# Side-chain chemistry at a nanobody interface with a RelE/ParE family toxin

A binder at this site must cover a hydrophobic patch while accommodating the charges around it. The target, a type II toxin-antitoxin system RelE/ParE family toxin from Enterobacterales, presents a largely helical surface where methionine, valine and leucine lie among acidic and basic side chains. The binder is a 125-residue nanobody. The effect of each substitution is inferred from modelling, so structures and outcomes alike are computed, not measured.

Target sequence: MKCSNHYYNSRHNEKGLFMGFTLYVHKRFDRVFKKTRLTDSVLCYAEGDVITGVFEADLGGGVIKKRLALHQGKRGGVRTVIFFRQGTNLVYYDGWVKNLSRKYAREIDEDQLDTYRDVARMFFRANSEVMSLLVRSGMVREVKCNEN

Starting nanobody: QVQLQESGGGLVQPGGSLRLSCAASGFTEYIGVVGWFRQAPGKEREFVAASRWSGSSTNYADSVKGRFTISTDNAKNTVYLQMNSLNSGDTAVYYCAAELFTPYPYTNPDEYLYWGQGTQVTVSS

The predicted pose of the binder on its target:
């Protein structure tokens, strides 16, 4: 198909050249969501949102909170913790299924936020050689969006 | 890759003190956690202490709490284990371990990919 629009799912210039950014999913994220219907296509779509500033909270240090829908409607979605800055790869790191109980919602406390920022900083410093090592070791997996 | 080299082991009397050092090289800016494990002859390797590389979070085995202190010096890429009030049960080969891209000071040795060669600590009267 010659008419597909790629702009919301990936970053590239007007000639279709990619700027070297890749989507990664951390093994912690996969472990949290292994029993959900959260697919790579949903993650790829949400990457476009994050790159354009559409997310629930910027928690500082490149730590972003983003809601994703599991099904039509928004009642049983998930919360995800994403590491991203403009000009870096995007990493899905952690998350939880939204608790539908109105009394208790999971909040990220100060200690947890500190740990997220520490890990995010390491990912922001990683070059392609280090990321390849992490893929080979199974710590992260690469997701190729729009590779067809 | 991360390379780890322990030093500071030796012979010490009960009640004495000893400080172990572990120098890290290679990929050191990506180290998230470091830990100390020990192994006595005929026994499985056991957890001693672990710390986030930044030093803000630590974890200790019950048998060493209050006697041992793990610390880091990021400028020297070194992790230390200060061991006080040593007893014969502390006799073992002590190993330094590290893992990249994680903030959690794990107690399970299977969480650590990088290991030093070990240094012997012997507590005898």

Numbering is sequential along each chain, not by an antibody scheme. Substitutions are always in the binder, and target residues are identified as such.

Initially, Phe27 and Tyr30 of CDR1 rest on target Leu133 and Val130, respectively, and Arg52 of CDR2 pairs with target Asp118. In CDR3, Phe101 covers target Met122, Phe123, Ala126, Val130 and Leu134, while Pro103 and Tyr104 make further contacts. Each mutant is built on and compared with the incumbent, the best design so far.

## 1. F27Y+G32L

Relative to the incumbent, F27Y+G32L weakens the predicted interaction. In CDR1, Phe27 gains a hydroxyl near the nonpolar target Leu133, and Gly32, which grazes target Met122, gains bulk. The mutant has no reliable pose, so neither substitution can be singled out.

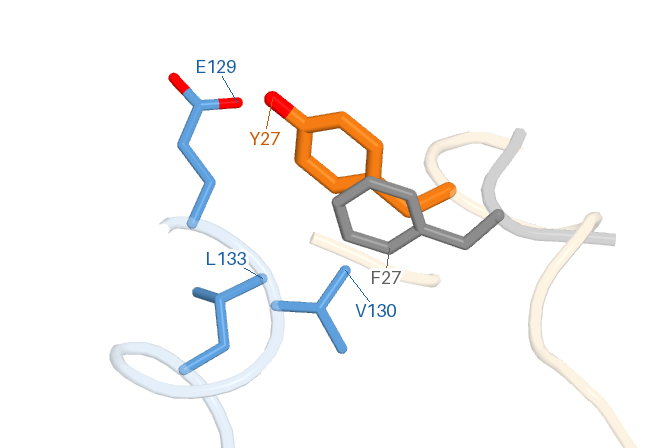
F27Y near target Glu129, Val130 and Leu133, with the old side chain gray, the new one orange and target residues blue. These views use one predicted model apiece and draw its polar contacts as dashes; some don't hold up in repeat predictions, and the text doesn't count them.

## 2. G32H+P103I

G32H+P103I reduces predicted binding. Histidine enlarges position 32, while isoleucine replaces the rigid proline lying on target Thr115 and Val119. The model cannot place this mutant with confidence, leaving the cause open.

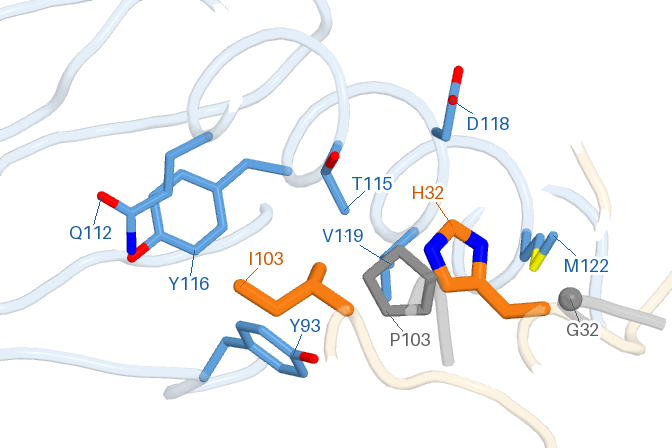
G32H and P103I with target Thr115, Val119 and Met122.

## 3. S54N+Y104W

Modelling S54N+Y104W suggests essentially unchanged binding, and the incumbent stays. Asn54 in CDR2 only brushes target Asp118, as serine does. Trp104 still lies against target Arg28 but lacks tyrosine's hydrogen bonds to that residue and target Gln112, which hints that those bonds are dispensable.

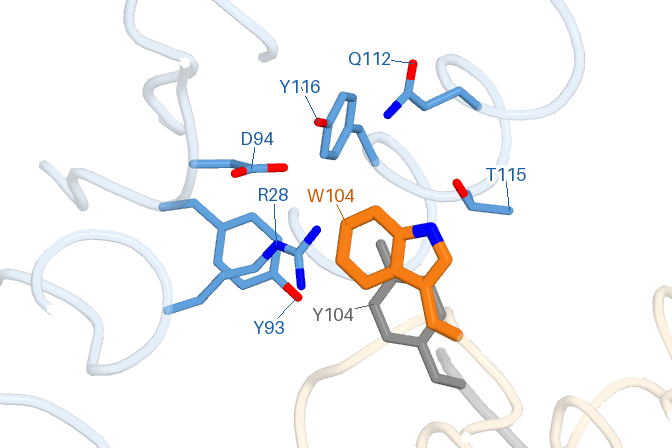
Y104W among target Arg28, Tyr93 and Gln112.

## 4. T102N+Y106E

The computed verdict on T102N+Y106E is improved binding, and both substitutions are carried forward. Thr102 scarcely reaches target Val119, and neither Tyr106 nor the two new CDR3 residues hold a steady contact. Elsewhere, Ser54 gains a hydrogen bond to target Asp118, and Tyr104 settles on target Thr115. The benefit may be indirect and cannot be assigned to either substitution.

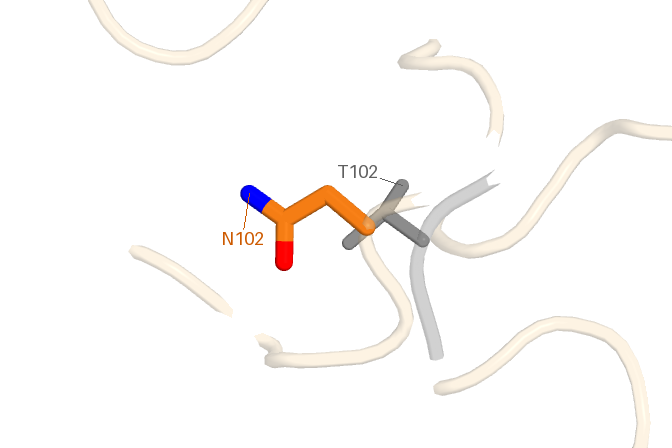
T102N, with no target residue close enough to draw.

## 5. E29Q

The sequence containing E29Q is predicted to bind about as tightly as the incumbent, which is retained. Glu29 in CDR1 skims target Met122, and glutamine skims target Arg125 as well, while Tyr30 loses its packing on the methionine. Charge at this peripheral position seems to matter little.

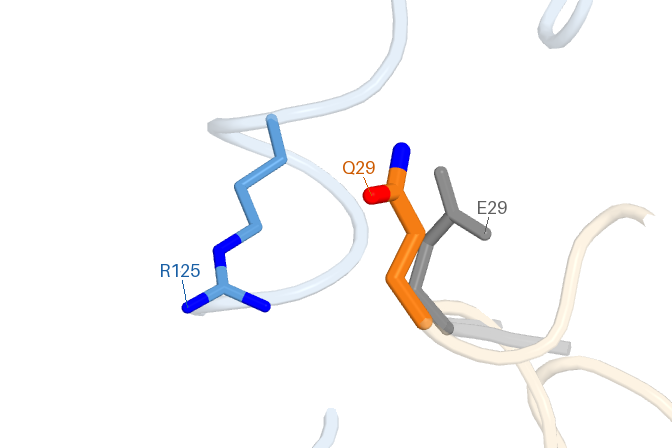
E29Q beside target Arg125.

## 6. R52S+Y104G

In predicted binding, R52S+Y104G is a large step backward. Arg52 supplies a salt bridge to target Asp118 and a hydrogen bond to target Thr115, while Tyr104 contacts target Arg28, Gln112 and Thr115. Neither small replacement keeps a steady contact. Stripping two anchors together plausibly explains the loss, though their shares are unknown.

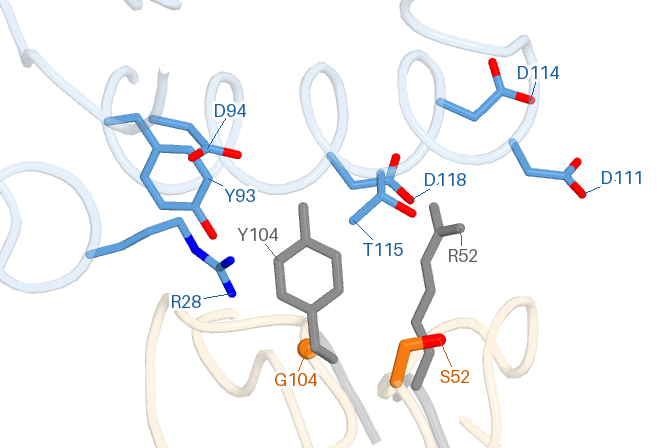
R52S and Y104G with target Arg28, Thr115 and Asp118.

## 7. R52Y+P103Y

Compared with the incumbent, R52Y+P103Y makes the modelled interaction weaker. Tyr52 hydrogen-bonds to target Asp118 but cannot form arginine's salt bridge. Tyr103 extends proline's footprint to target Tyr93, Gln112 and Tyr116, while Tyr104 leaves target Thr115. The lost charge pair or crowding in CDR3 may outweigh the added contacts.

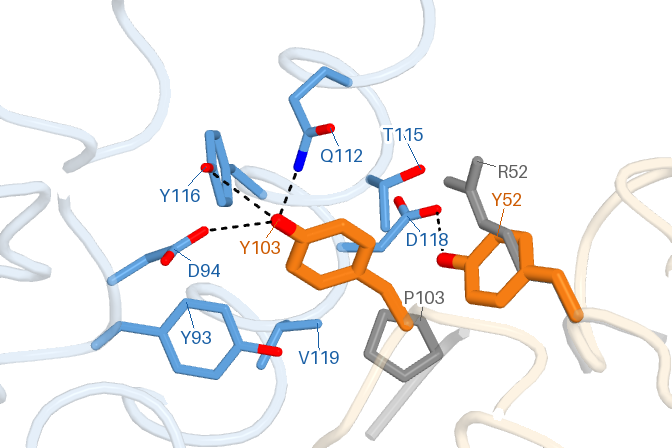
R52Y and P103Y with target Tyr93, Gln112, Tyr116 and Asp118.

## 8. L100F+Y104R

L100F+Y104R lowers the expected affinity. Phe100 in CDR3 packs against target Leu134, which leucine hardly reaches. Arg104, however, gives up tyrosine's contacts with target Gln112 and Thr115 and brings positive charge close to target Arg28. Repulsion is a likely contributor, although it is not tested alone.

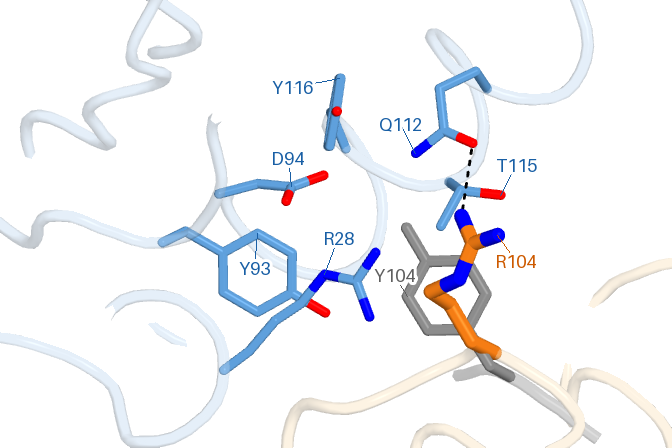
Y104R near target Arg28, Gln112 and Thr115.

## 9. Y30R+L100V

Modelling Y30R+L100V suggests far poorer binding, with no dependable pose. Tyr30 ordinarily covers target Met122, Ala126 and Val130 and hydrogen-bonds to the backbone of target Arg125, whereas Leu100 is marginal. Exchanging that ring for a charge on a nonpolar surface is the likelier cause, but this remains an inference.

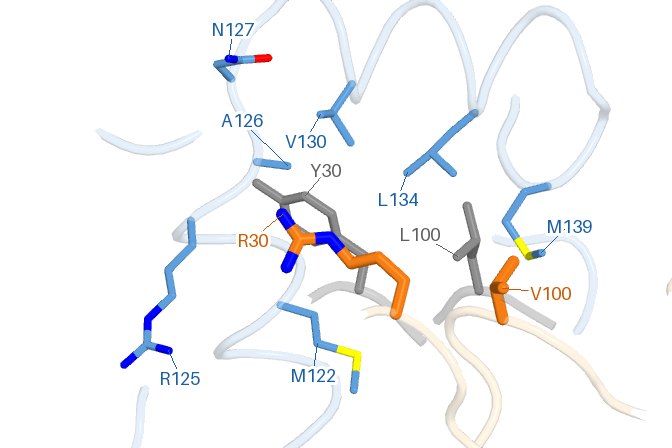
Y30R and L100V with target Met122, Arg125, Val130 and Leu134.

## 10. P103G+Y104F

The predicted verdict on P103G+Y104F is improved binding, and this mutant becomes the incumbent. Gly103 largely relinquishes proline's packing. Phe104 loses the hydrogen bond to target Gln112 but adds target Tyr93 and Tyr116 to its contacts with target Arg28 and Thr115. Glu99 also pairs with target Lys27, and Arg52 reaches target Asp111 and Asp114. Glycine may let the less polar ring settle among the target's aromatics, though the two effects are not separable.

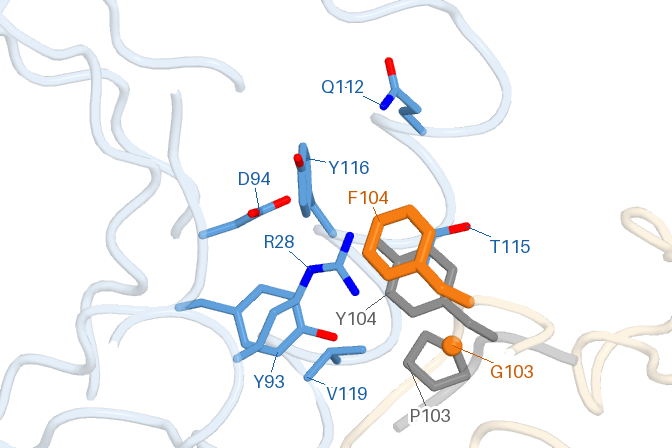
P103G and Y104F with target Arg28, Tyr93, Thr115 and Tyr116.

## 11. S57R

The S57R sequence is expected to bind with much the same strength and is not adopted. Ser57 in CDR2 has no steady partner, whereas arginine forms a salt bridge with target Asp111. Arg52 loses its hydrogen bond to that residue's backbone, so the changes may cancel.

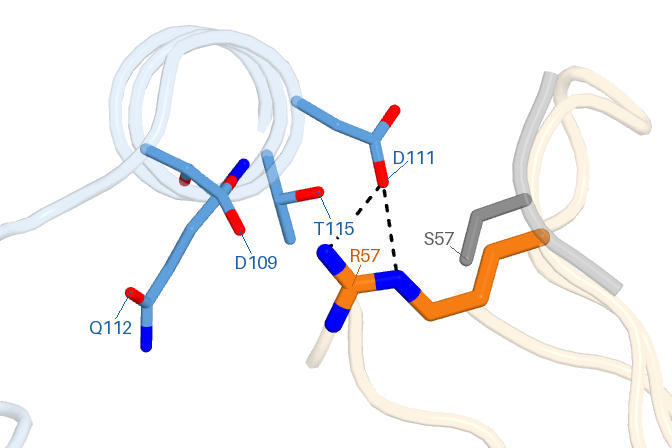
S57R near target Asp109 and Asp111.

## 12. G32I+G103L

For modelled binding, G32I+G103L is a major setback. Two glycines, lying lightly against target Met122 and the target Tyr93 region respectively, acquire branched side chains. Crowding is plausible, but no trustworthy pose is available to show it.

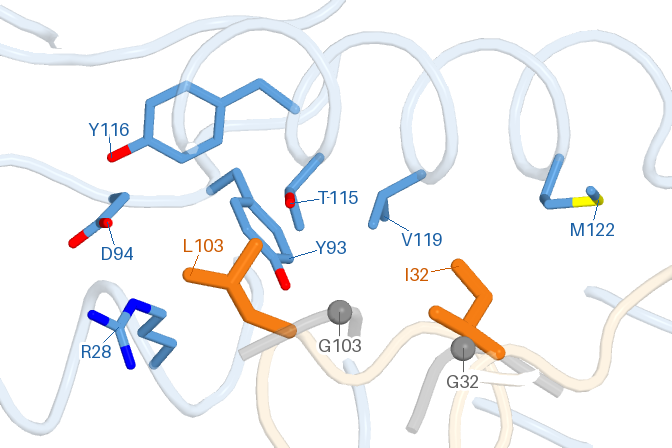
G32I and G103L with target Tyr93, Val119 and Met122.

## 13. N102K

Against the incumbent, N102K weakens the computed interaction. Asn102 now hydrogen-bonds to target Tyr93. Lysine trades that bond for packing on target Met139 and puts a like charge near target Lys27. Glu99 loses its salt bridge and Phe104 leaves both target tyrosines, suggesting that the disturbance spreads along CDR3.

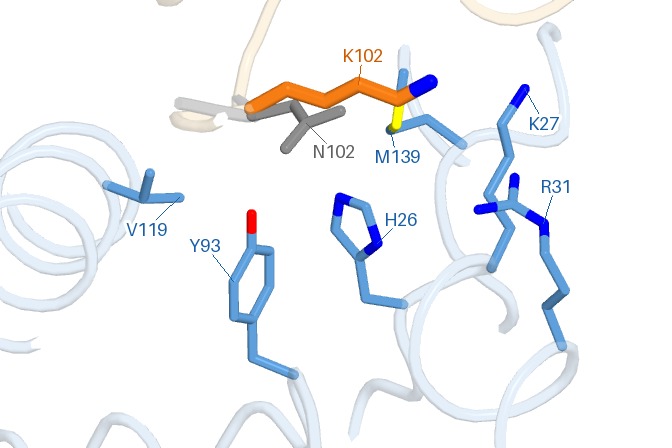
N102K among target Lys27, Tyr93 and Met139.

## 14. G32R

G32R diminishes predicted binding. Unlike glycine, Arg32 packs on target Met122 and pairs with target Asp118, but it also approaches the positive target Arg121. Arg52 loses its own bridge to that aspartate, along with contacts to target Asp111 and Asp114. The new arginine appears to displace a better-placed one.

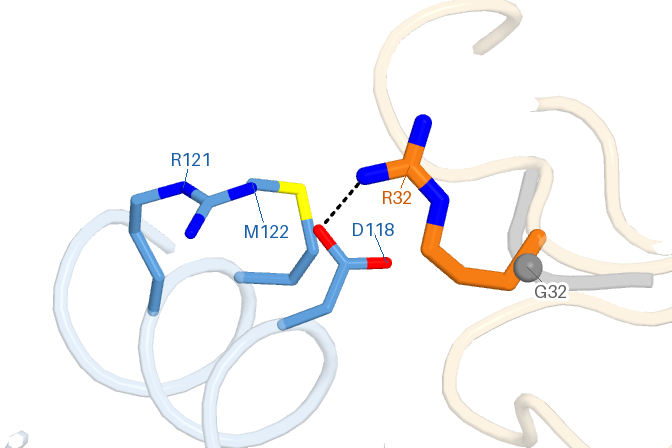
G32R with target Asp118, Arg121 and Met122.

## 15. L113D

Modelling L113D suggests better binding, and the substitution is kept. Leu113 in CDR3 grazes target Ser137, and aspartate only grazes target Lys27 and Met139. However, binder Glu111 gains a salt bridge to that lysine, and Phe101 extends onto the methionine. Added negative charge near a basic patch may help by repositioning the loop.

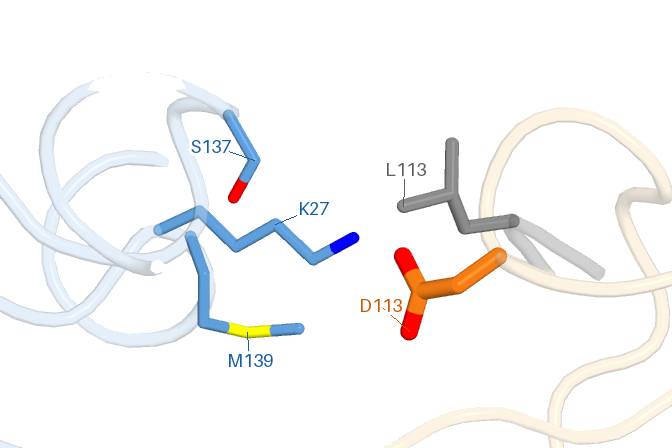
L113D near target Lys27, Ser137 and Met139.

## 16. S56N+G103N

The computed verdict on S56N+G103N is sharply reduced binding. Position 56 in CDR2 has no steady contact either way. Asn103 touches target Thr115 and Val119 and hydrogen-bonds to target Asp118, but glycine's backbone bond to target Tyr93 is gone. Binder Glu106 and Glu111 lose bridges to target Arg31 and Lys27, respectively, although Asp113 picks up the lysine. Distortion of CDR3 by Asn103 is the more probable explanation.

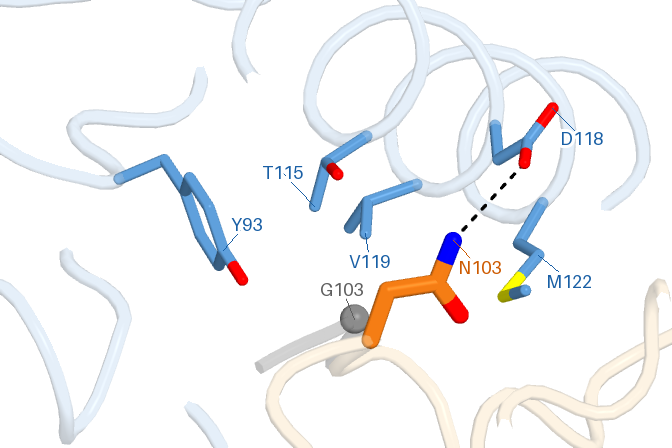
G103N with target Tyr93, Thr115, Asp118 and Val119.

## 17. G32Y

The sequence containing G32Y is predicted to bind far more loosely. Tyr32 hydrogen-bonds to target Asp118 and packs on target Met122, which glycine merely skims. Yet Tyr30 loses its hold on target Arg125, and Arg52 leaves target Asp114. As with G32R, bulk here seems to unseat established anchors.

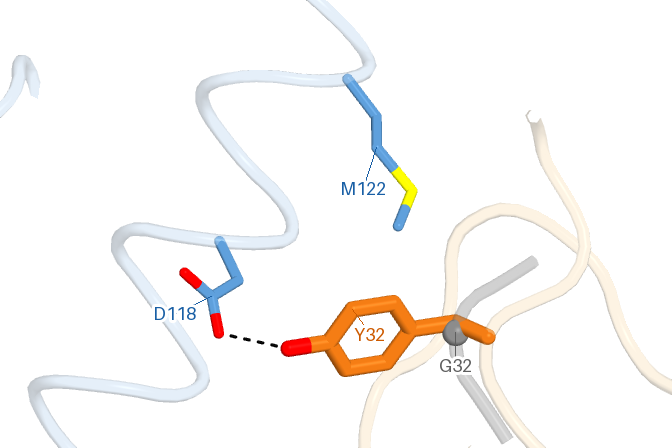
G32Y against target Asp118 and Met122.

## 18. G32Y+R52N

In expected binding, G32Y+R52N falls far behind the incumbent. Tyr32 again engages target Asp118 and Met122, and now target Val119 too. Asn52 barely reaches target Thr115, forfeiting arginine's salt bridge and hydrogen bonds. Shortening residue 52 thus fails to rescue the tyrosine.

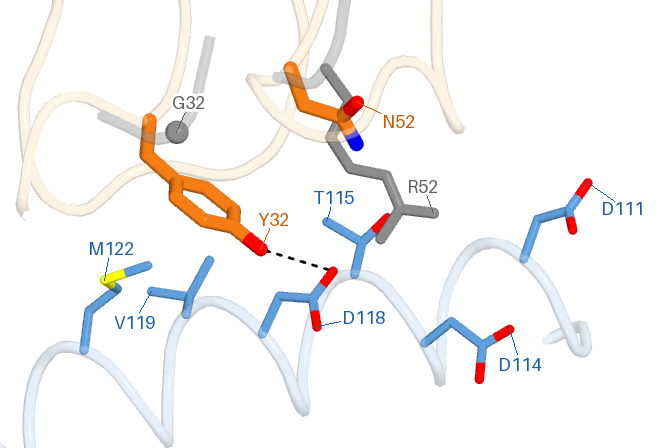
G32Y and R52N with target Thr115, Asp118 and Met122.

## What the predictions favor

The best design is mutant 15, which carries T102N+P103G+Y104F+Y106E+L113D, all in CDR3. It has a confidently modelled interface and is predicted to bind far better than the starting nanobody.

Final nanobody: QVQLQESGGGLVQPGGSLRLSCAASGFTEYIGVVGWFRQAPGKEREFVAASRWSGSSTNYADSVKGRFTISTDNAKNTVYLQMNSLNSGDTAVYYCAAELFNGFPETNPDEYDYWGQGTQVTVSS

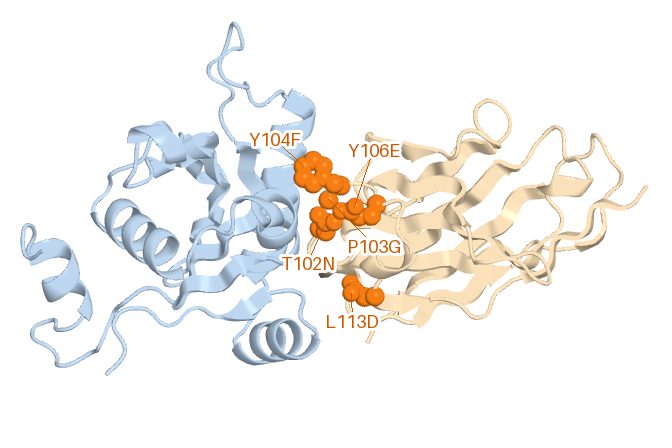
The final complex, with the target pale blue, the binder pale orange and side chains that differ from the start as orange spheres.

The predictions favor aromatic cover for the target's nonpolar surface: Phe101 at its center, Tyr30 and Phe27 alongside, and Phe104 against target Arg28, Tyr93 and Tyr116. Phe101 is never varied, so its importance is inferred from contacts alone.

Charges are favored where they complement the target. Arg52 serves target Asp118, while binder Glu99, Glu106 and Glu111 pair with the basic patch of target Lys27, Arg28 and Arg31, with Asp113 nearby. Asn102 and the backbone of Gly103 both hydrogen-bond to target Tyr93.

The models argue against enlarging Gly32 or Gly103, replacing Arg52, and placing positive charge at 102 or 104, although several of these changes are tested only in pairs. A new contact appears to offer little when it displaces an existing anchor.